# A helical minibinder against a PemK/MazF toxin, side chain by side chain

A phenylalanine on a loop near the N-terminus was the most distinctive residue of this site, an aromatic ring with arginines close by on either side. The target was a type II toxin-antitoxin system PemK/MazF family toxin from Actinomycetes, and the binder was a 67-residue helical minibinder. All structures and binding verdicts here came from computation, not from experiment.

Target sequence: MSNRFFRGQIWAATLPGLSEEEFYLVISQNPRNHGLGTALVVRITSKVKPDLASIVRIPAGEPVRGRVLCDDIEEMRDADAHRLLGAFSPLTMRMVSRALRVALALD

Starting binder sequence: MIEDLTDEEFFEYLMSAFTNAVVGLRKTGKLSKSKKKKLKARFEKEIEKITDPENKEVFREYLEELD

The predicted pose of the binder on its target:
């Protein structure tokens, strides 16, 4: 069964070349995800990171804890994804969108 | 929750709320057929609030597929 990726979803996945499962946030638009069958994702970590505008501290009440590394953009394929962990609220996704603009120097 | 969500953000809100409810029940082992039916019925009432007809259909499909 193939996965359908939606922006805001959080997946446990093992990307090619890595041995460990990590958590990834889907940031790419839904038509692209469905048309290509993959997603662009950013990694979520529990590790302490510098206070950069491209790193989002996940607010309380979301399905996972930690920090979103919006400068660490990867492609996640269907075969890489193991299980759905939840999805972020629209307010958290606004924070992620602002951090992505910083990381990509868009404005 | 902010009342001034865009139409797309409202759709994302419904997607995320349903996703989190299903995943939460699954984690606790409490996602019975009865609970799934009740949860789907609750979110089906929200479908008419989705303005984009393509997003309505995507949400209907999501309700049926996410277990």
């Amino acid at each position: 069964m193939s996965n359908r990726f939606f922006r805001g979803q959080i997946w446990a996945a093992t990307l090619p070349g890595l041995s460990e499962e990590e958590f990834y946030l889907v940031i790419s638009q839904n038509p692209r995800n469905h048309g290509l069958g993959t997603a662009l994702v950013v990694r979520i970590t529990s590790k302490v990171k510098p206070d950069l505008a491209s790193i989002v501290r996940i607010p309380a009440g979301e399905p996972v804890r930690g920090r979103v590394l919006c400068d660490d953009i990867e492609e996640m394929r269907d075969a890489d994804a193991h299980r759905l962990l939840g999805a972020f609220s629209p307010l958290t996704m606004r924070m992620v969108s602002r951090a992505l603009r910083v990381a990509l120097a868009l404005d | 929750m902010i009342e001034d969500l865009t139409d797309e953000e409202f759709f994302e809100y419904l997607m995320s709320a349903f996703t989190n409810a299903v995943v939460g029940l699954r984690k606790t082992g409490k996602l019975s057929k009865s609970k799934k039916k009740k949860l789907k019925a609750r979110f089906e009432k929200e479908i008419e609030k989705i303005t984009d007809p393509e997003n309505k259909e995507v949400f209907r499909e999501y309700l049926e597929e996410l277990d």

That phenylalanine was target F6, and in the starting model binder M15, V58 and Y62 gathered around it. The middle of binder helix 1 lay along a target strand running from L84 to A87, while its early turns met target P90. Binder glutamates formed salt bridges with target R4, R7 and R94.

Each mutant was made from the baseline, meaning the best design up to that point, and compared with it. All changes were in the binder.

## Helix 1 along the target strand and R7

With S16I, the predicted association of the binder with the target deteriorated sharply. Binder S16 had rested against target A87, and with isoleucine there the model could not place the binder with confidence. That left no reliable new contacts to examine, but a bulky, beta-branched side chain plausibly did not fit where helix and strand came so close. The starting design remained the baseline.

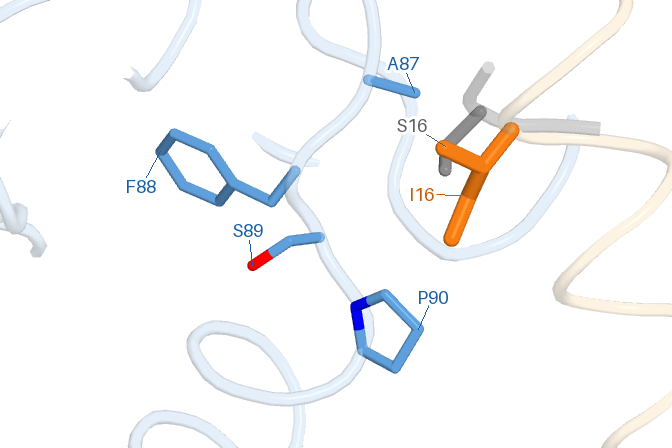
S16I near target A87, F88, S89 and P90, with the old side chain in gray, the new one in orange and target residues in blue. These views use one predicted model apiece and draw its polar contacts as dashes; the text goes by what most predictions agree on, which may be fewer bonds.

Relative to the baseline, T19V was predicted to disfavor complex formation. Binder T19 had fitted against target L84, G86 and A87, whereas valine kept L84 and G86 and lost A87. The salt bridge from binder E65 to target R4 also disappeared. Valine has nearly the shape of threonine, with a methyl replacing the hydroxyl, so extra hydrophobicity apparently did not make up for a subtly altered fit. Threonine stayed.

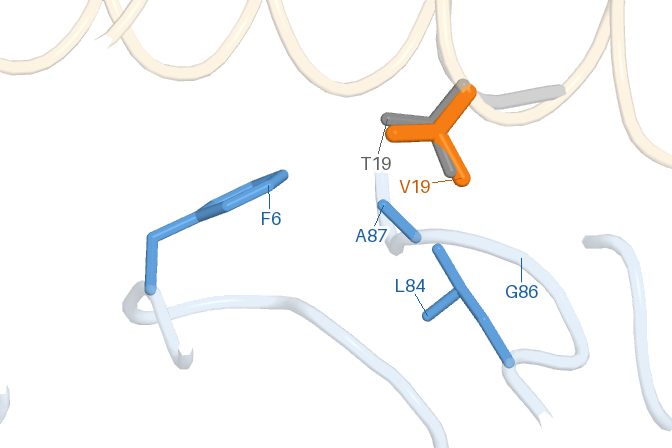
T19V with target F6, L84, G86 and A87.

E12W seemed to hurt modelled binding badly and was dropped. Binder E12 had formed a salt bridge with target R7. Tryptophan instead lay against target R7 and P90, while binder L5 lost its own contact with that proline. An indole can be a good neighbor for arginine, but here the new packing appeared to be a poor trade for the charge pair and the leucine contact.

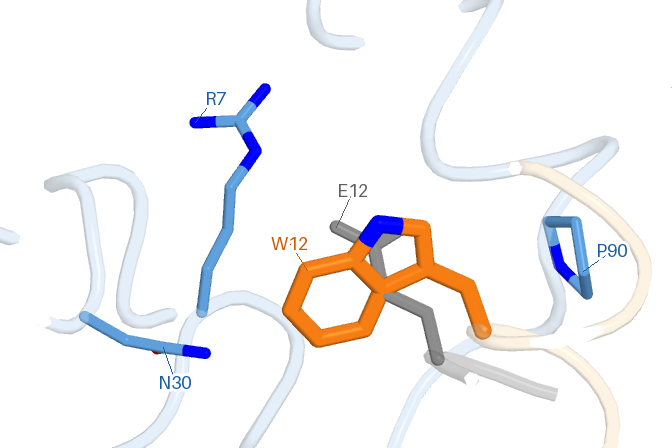
E12W with target R7, N30 and P90.

T19A in the binder greatly weakened predicted binding. Where threonine had covered target L84, G86 and A87, alanine only grazed L84 and A87. Alanine generally favors helices more than threonine does, so lost packing was the likelier cause. Together with the milder loss for valine, this suggested that the position needed enough bulk to reach the strand, and that threonine supplied it best of the three.

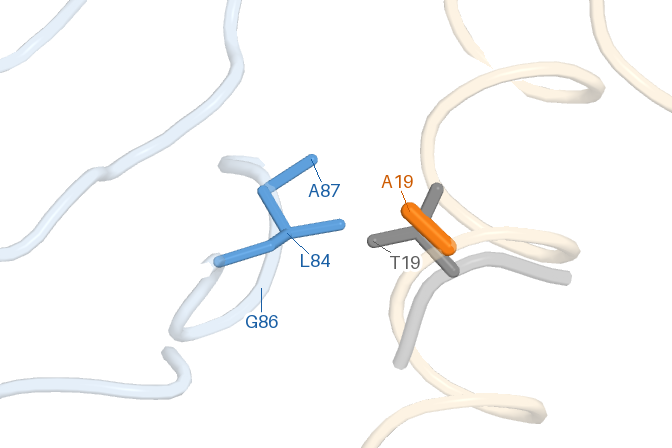
T19A beside target L84, G86 and A87.

The next change was E12D, and the binder's computed hold on the target became much looser. Aspartate kept the charge but, being a methylene shorter, made only a glancing contact with target R7 in place of the salt bridge. Binder E61 and E65 also lost their bridges to target R4. New hydrogen bonds from binder S16 to the backbone of target A87 and F88 did not compensate. Position 12 seemed to need both charge and reach, and it kept its glutamate.

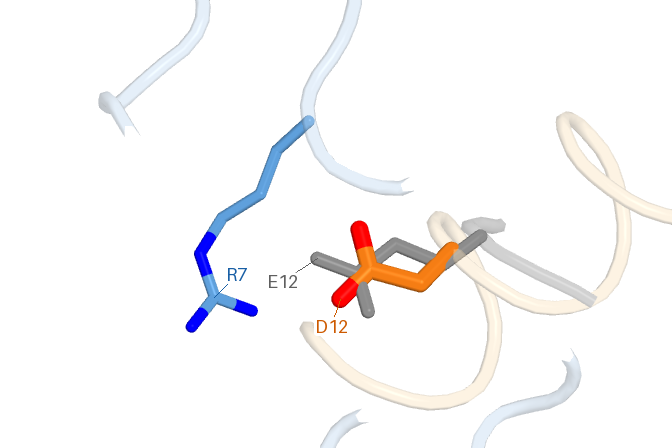
E12D beside target R7.

## The F6 patch and the far end of helix 1

The model suggested that Y62L left affinity for the target far lower than before. On helix 3, binder Y62 had leaned on target F6 and hydrogen bonded to target Q9. Leucine still touched F6 but had no way to make the hydrogen bond. Because the ring and the hydroxyl went together, this mutant alone could not separate their contributions.

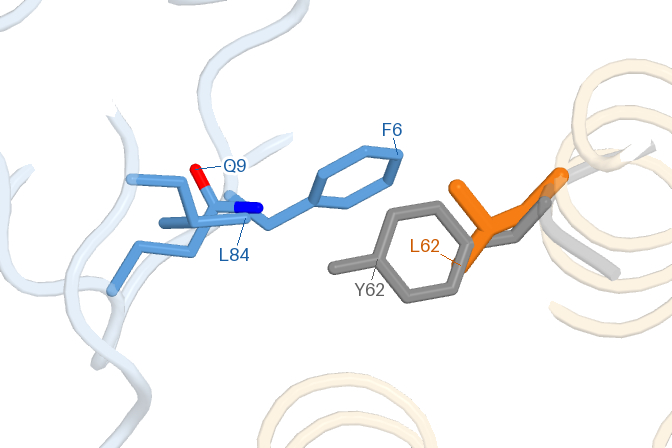
Y62L with target F6, Q9 and L84.

With Y62F, the predicted association deteriorated too, though less severely. Phenylalanine preserved the ring and the contact with target F6, and gave up the hydrogen bond to target Q9. That pointed to a useful role for the hydroxyl, while the larger loss with leucine implied that the aromatic ring mattered as well. Tyrosine was retained.

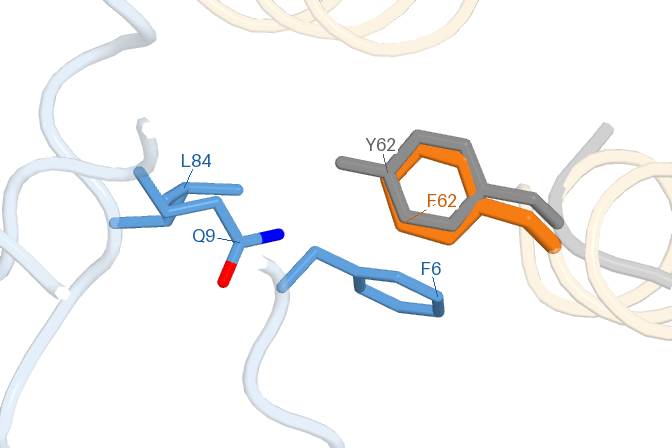
Y62F with target F6, Q9 and L84.

Compared with the baseline, V23P strongly disfavored complex formation in the model. Binder V23, late in helix 1, had nestled against target L84 and L85, and the proline mutant gave no trustworthy bound arrangement. Proline lacks the backbone NH needed for helical hydrogen bonding, so distortion of the helix was a reasonable explanation. The result said little about which other side chains might fit there.

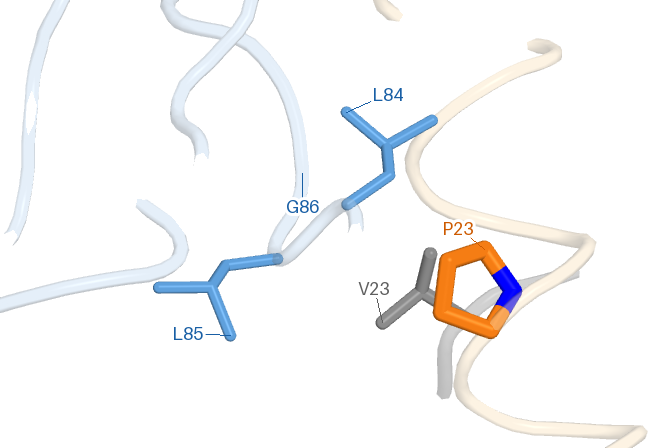
V23P beside target L84, L85 and G86.

V58Y seemed binding-neutral in the prediction. Binder V58 on helix 3 had touched target F6, and the larger tyrosine settled against target H34 instead. One contact may have offset the other, or the position may have contributed little either way. With no clear gain, the baseline kept its valine.

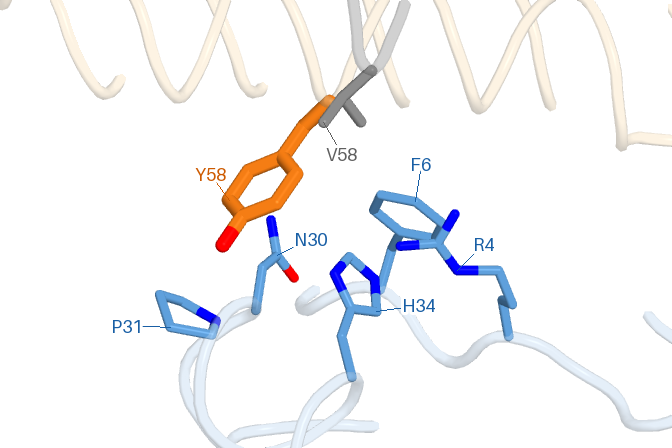
V58Y with target R4, F6, N30, P31 and H34.

## The A87 contact and the binder's periphery

N20L weakened predicted binding by a wide margin. The side chain of binder N20 had hydrogen bonded to the backbone of target A87, and with leucine the binder's position on the target became uncertain. Leucine is similar in size but cannot satisfy an exposed backbone polar group. The asparagine probably helped hold helix 1 in register with the strand, and it stayed.

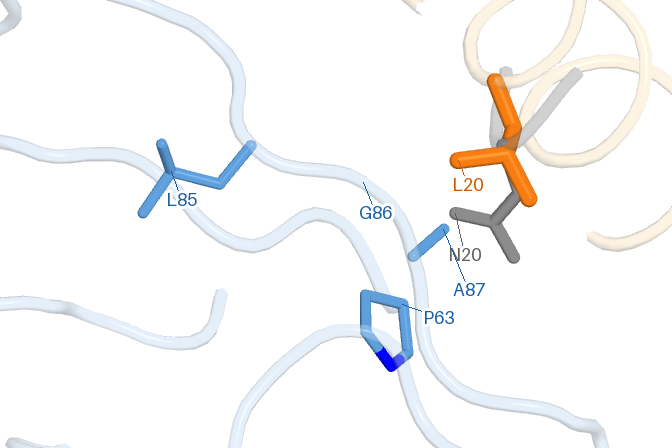
N20L with target P63, L85, G86 and A87.

When the change was S16A, the predicted hold on the target was tighter. Alanine sat against target A87 just as serine had, so the contacts alone did not explain the gain. Alanine is the better helix former and has no hydroxyl to desolvate, and either property could have helped. Its small size also agreed with the tight space inferred from S16I. This mutant became the baseline, and S16A was carried forward.

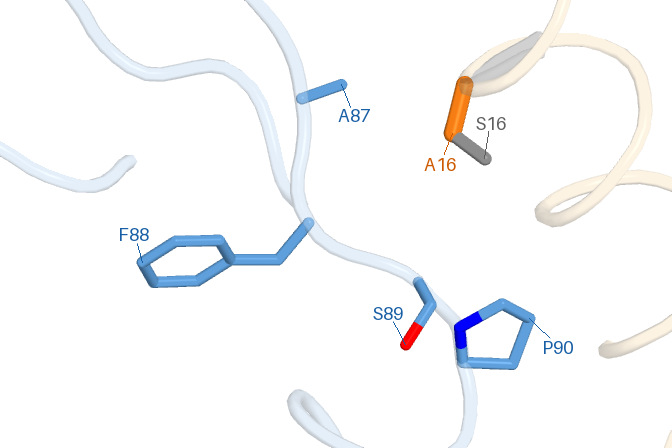
S16A near target A87, F88, S89 and P90.

The model suggested that K33E left affinity lower than that of the new baseline. Binder position 33 lay on helix 2, and neither lysine nor glutamate made a persistent contact with the target, so the interface offered no direct explanation. Reversing a charge could have altered long-range electrostatics or the binder's own conformation, but that was conjecture. The change was not kept.

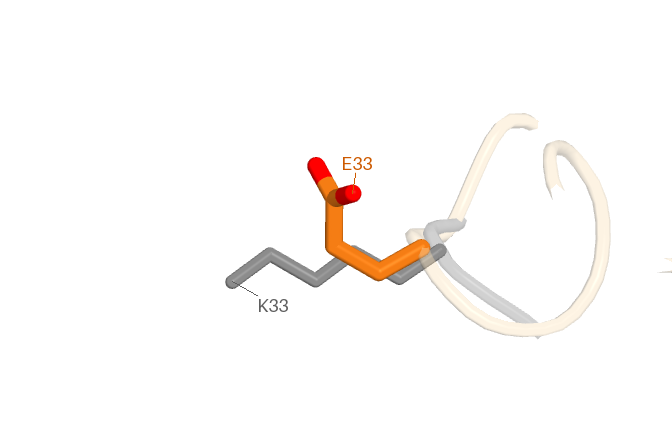
K33E, with no target residue near enough to be drawn.

With L66V, the computed association seemed to hold. Binder L66, in the C-terminal tail, had only brushed target L84. Valine made fuller contact with it, and binder N20 picked up a contact with target P63. These additions brought no clear benefit, a reminder that a busier interface need not be a better one. The baseline kept leucine.

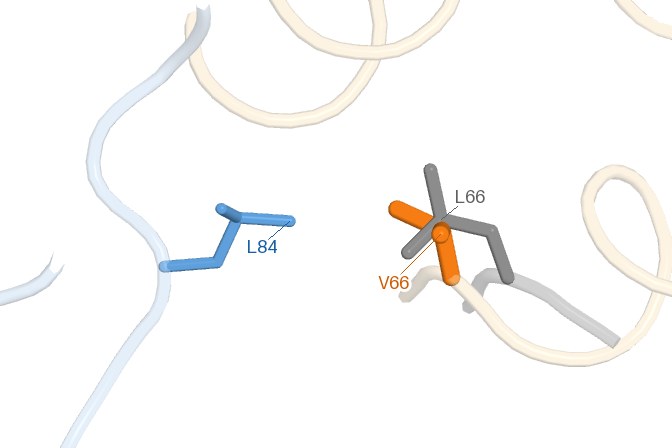
L66V beside target L84.

## Around the target's N-terminal loop

Relative to the baseline, M15I was predicted to favor complex formation. Both methionine and isoleucine at this helix 1 position pressed against target F6, so no new partner accounted for the difference. Isoleucine has fewer rotatable bonds and may have offered the ring a firmer surface at a lower entropic cost. The side chain that had fared so poorly at neighboring position 16 thus suited position 15. M15I joined S16A in the baseline.

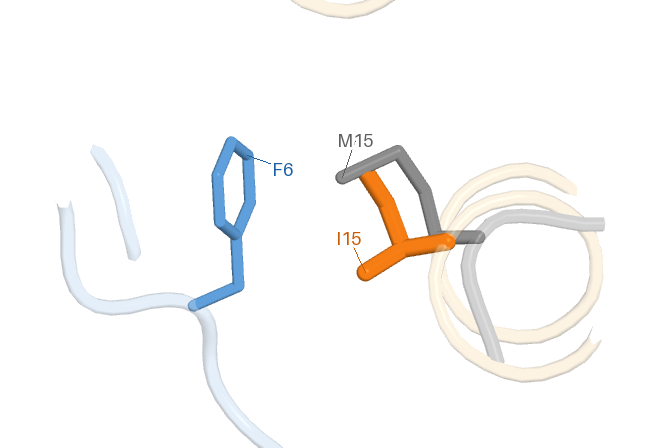
M15I beside target F6.

F11Y seemed to hurt modelled binding. In the baseline, binder F11 on helix 1 lay against target F6, whereas tyrosine only skimmed target F6 and N30. The added hydroxyl may have shifted the ring without finding a good polar partner. This contrasted with binder position 62, where the hydroxyl had target Q9 to bond with and tyrosine was preferred. Phenylalanine stayed at position 11.

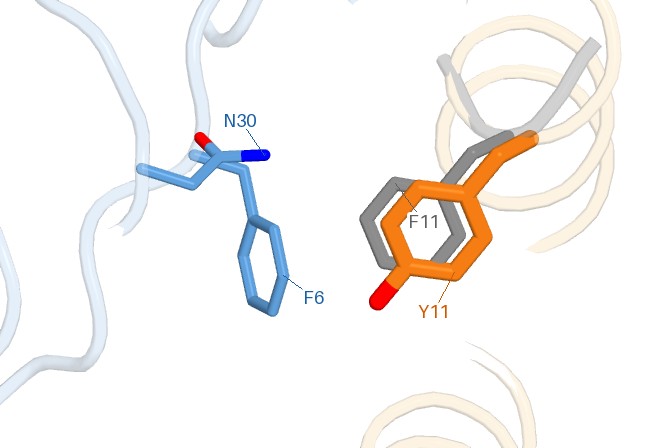
F11Y with target F6 and N30.

V58S left predicted binding about as it was. Serine remained in contact with target F6, as valine had been, despite being smaller and polar. Since tyrosine had also been tolerated on the earlier baseline, binder position 58 looked like a permissive spot at the rim of the patch. The change was not carried forward.

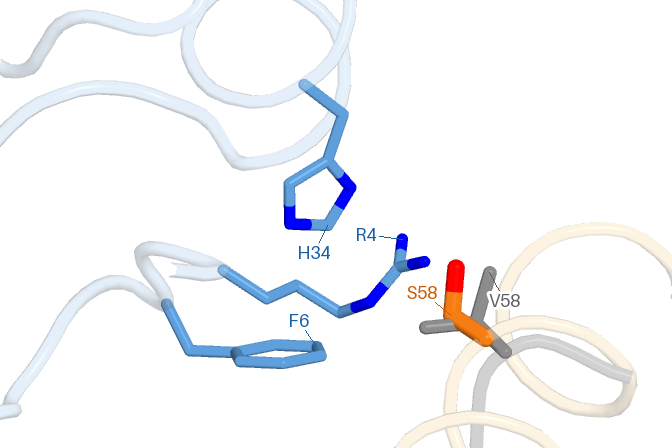
V58S with target R4, F6 and H34.

After the change E61D, the computed hold on the target was neither clearly tighter nor looser. Aspartate on binder helix 3 kept the salt bridge that glutamate had made with target R4. The same shortening had been very costly at binder position 12, where the bridge broke, which suggested that what mattered was whether the carboxylate still reached its arginine. The baseline kept E61.

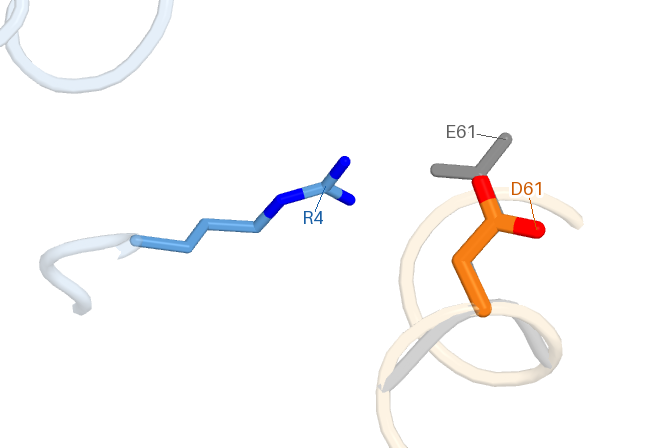
E61D beside target R4.

## The interface as a whole

The best design was M15I+S16A, whose predicted binding was far better than that of the starting design and whose interface was modelled with confidence.

Final binder sequence: MIEDLTDEEFFEYLIAAFTNAVVGLRKTGKLSKSKKKKLKARFEKEIEKITDPENKEVFREYLEELD

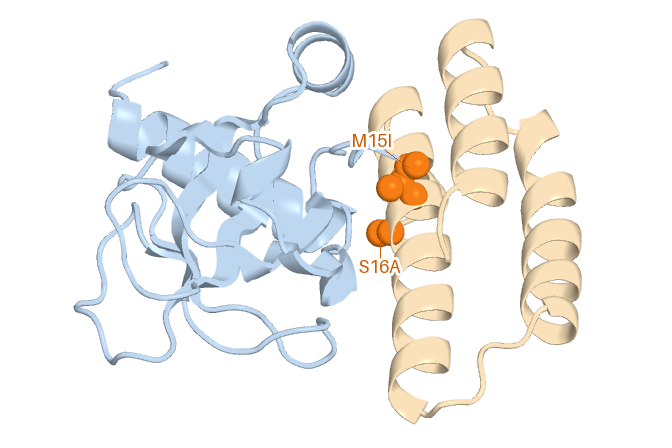
The final complex, with the target in pale blue, the binder in pale orange and the side chains changed by M15I+S16A as orange spheres.

Along the target strand from L84 to A87, the predictions favored an unbroken binder helix with closely fitted side chains. That meant a small alanine at 16, threonine at 19 and an asparagine at 20 to hydrogen bond with the target backbone, with valine at 23 covering the target leucines. Around target F6, they favored binder phenylalanine at 11, isoleucine at 15 and a tyrosine at 62 that could also reach target Q9.

For the target's arginines, the predictions favored acidic partners long enough to form salt bridges. Target R7 called for glutamate at binder position 12, while target R4 accepted either acid at 61. Binder E9 and E65 also bridged to target R94 and R4, and binder L5 and Y13 met target P90, but none of these was varied. Binder positions 58 and 66 tolerated the changes tried.

The things to avoid in the binder, as far as the predictions went, were bulk at 16, alanine or valine at 19, a nonpolar replacement at 20 and proline at 23. They also argued against shortening or removing the acid at 12, adding a hydroxyl at 11, stripping the hydroxyl or ring from 62 and, for reasons the contacts did not reveal, reversing the charge at 33.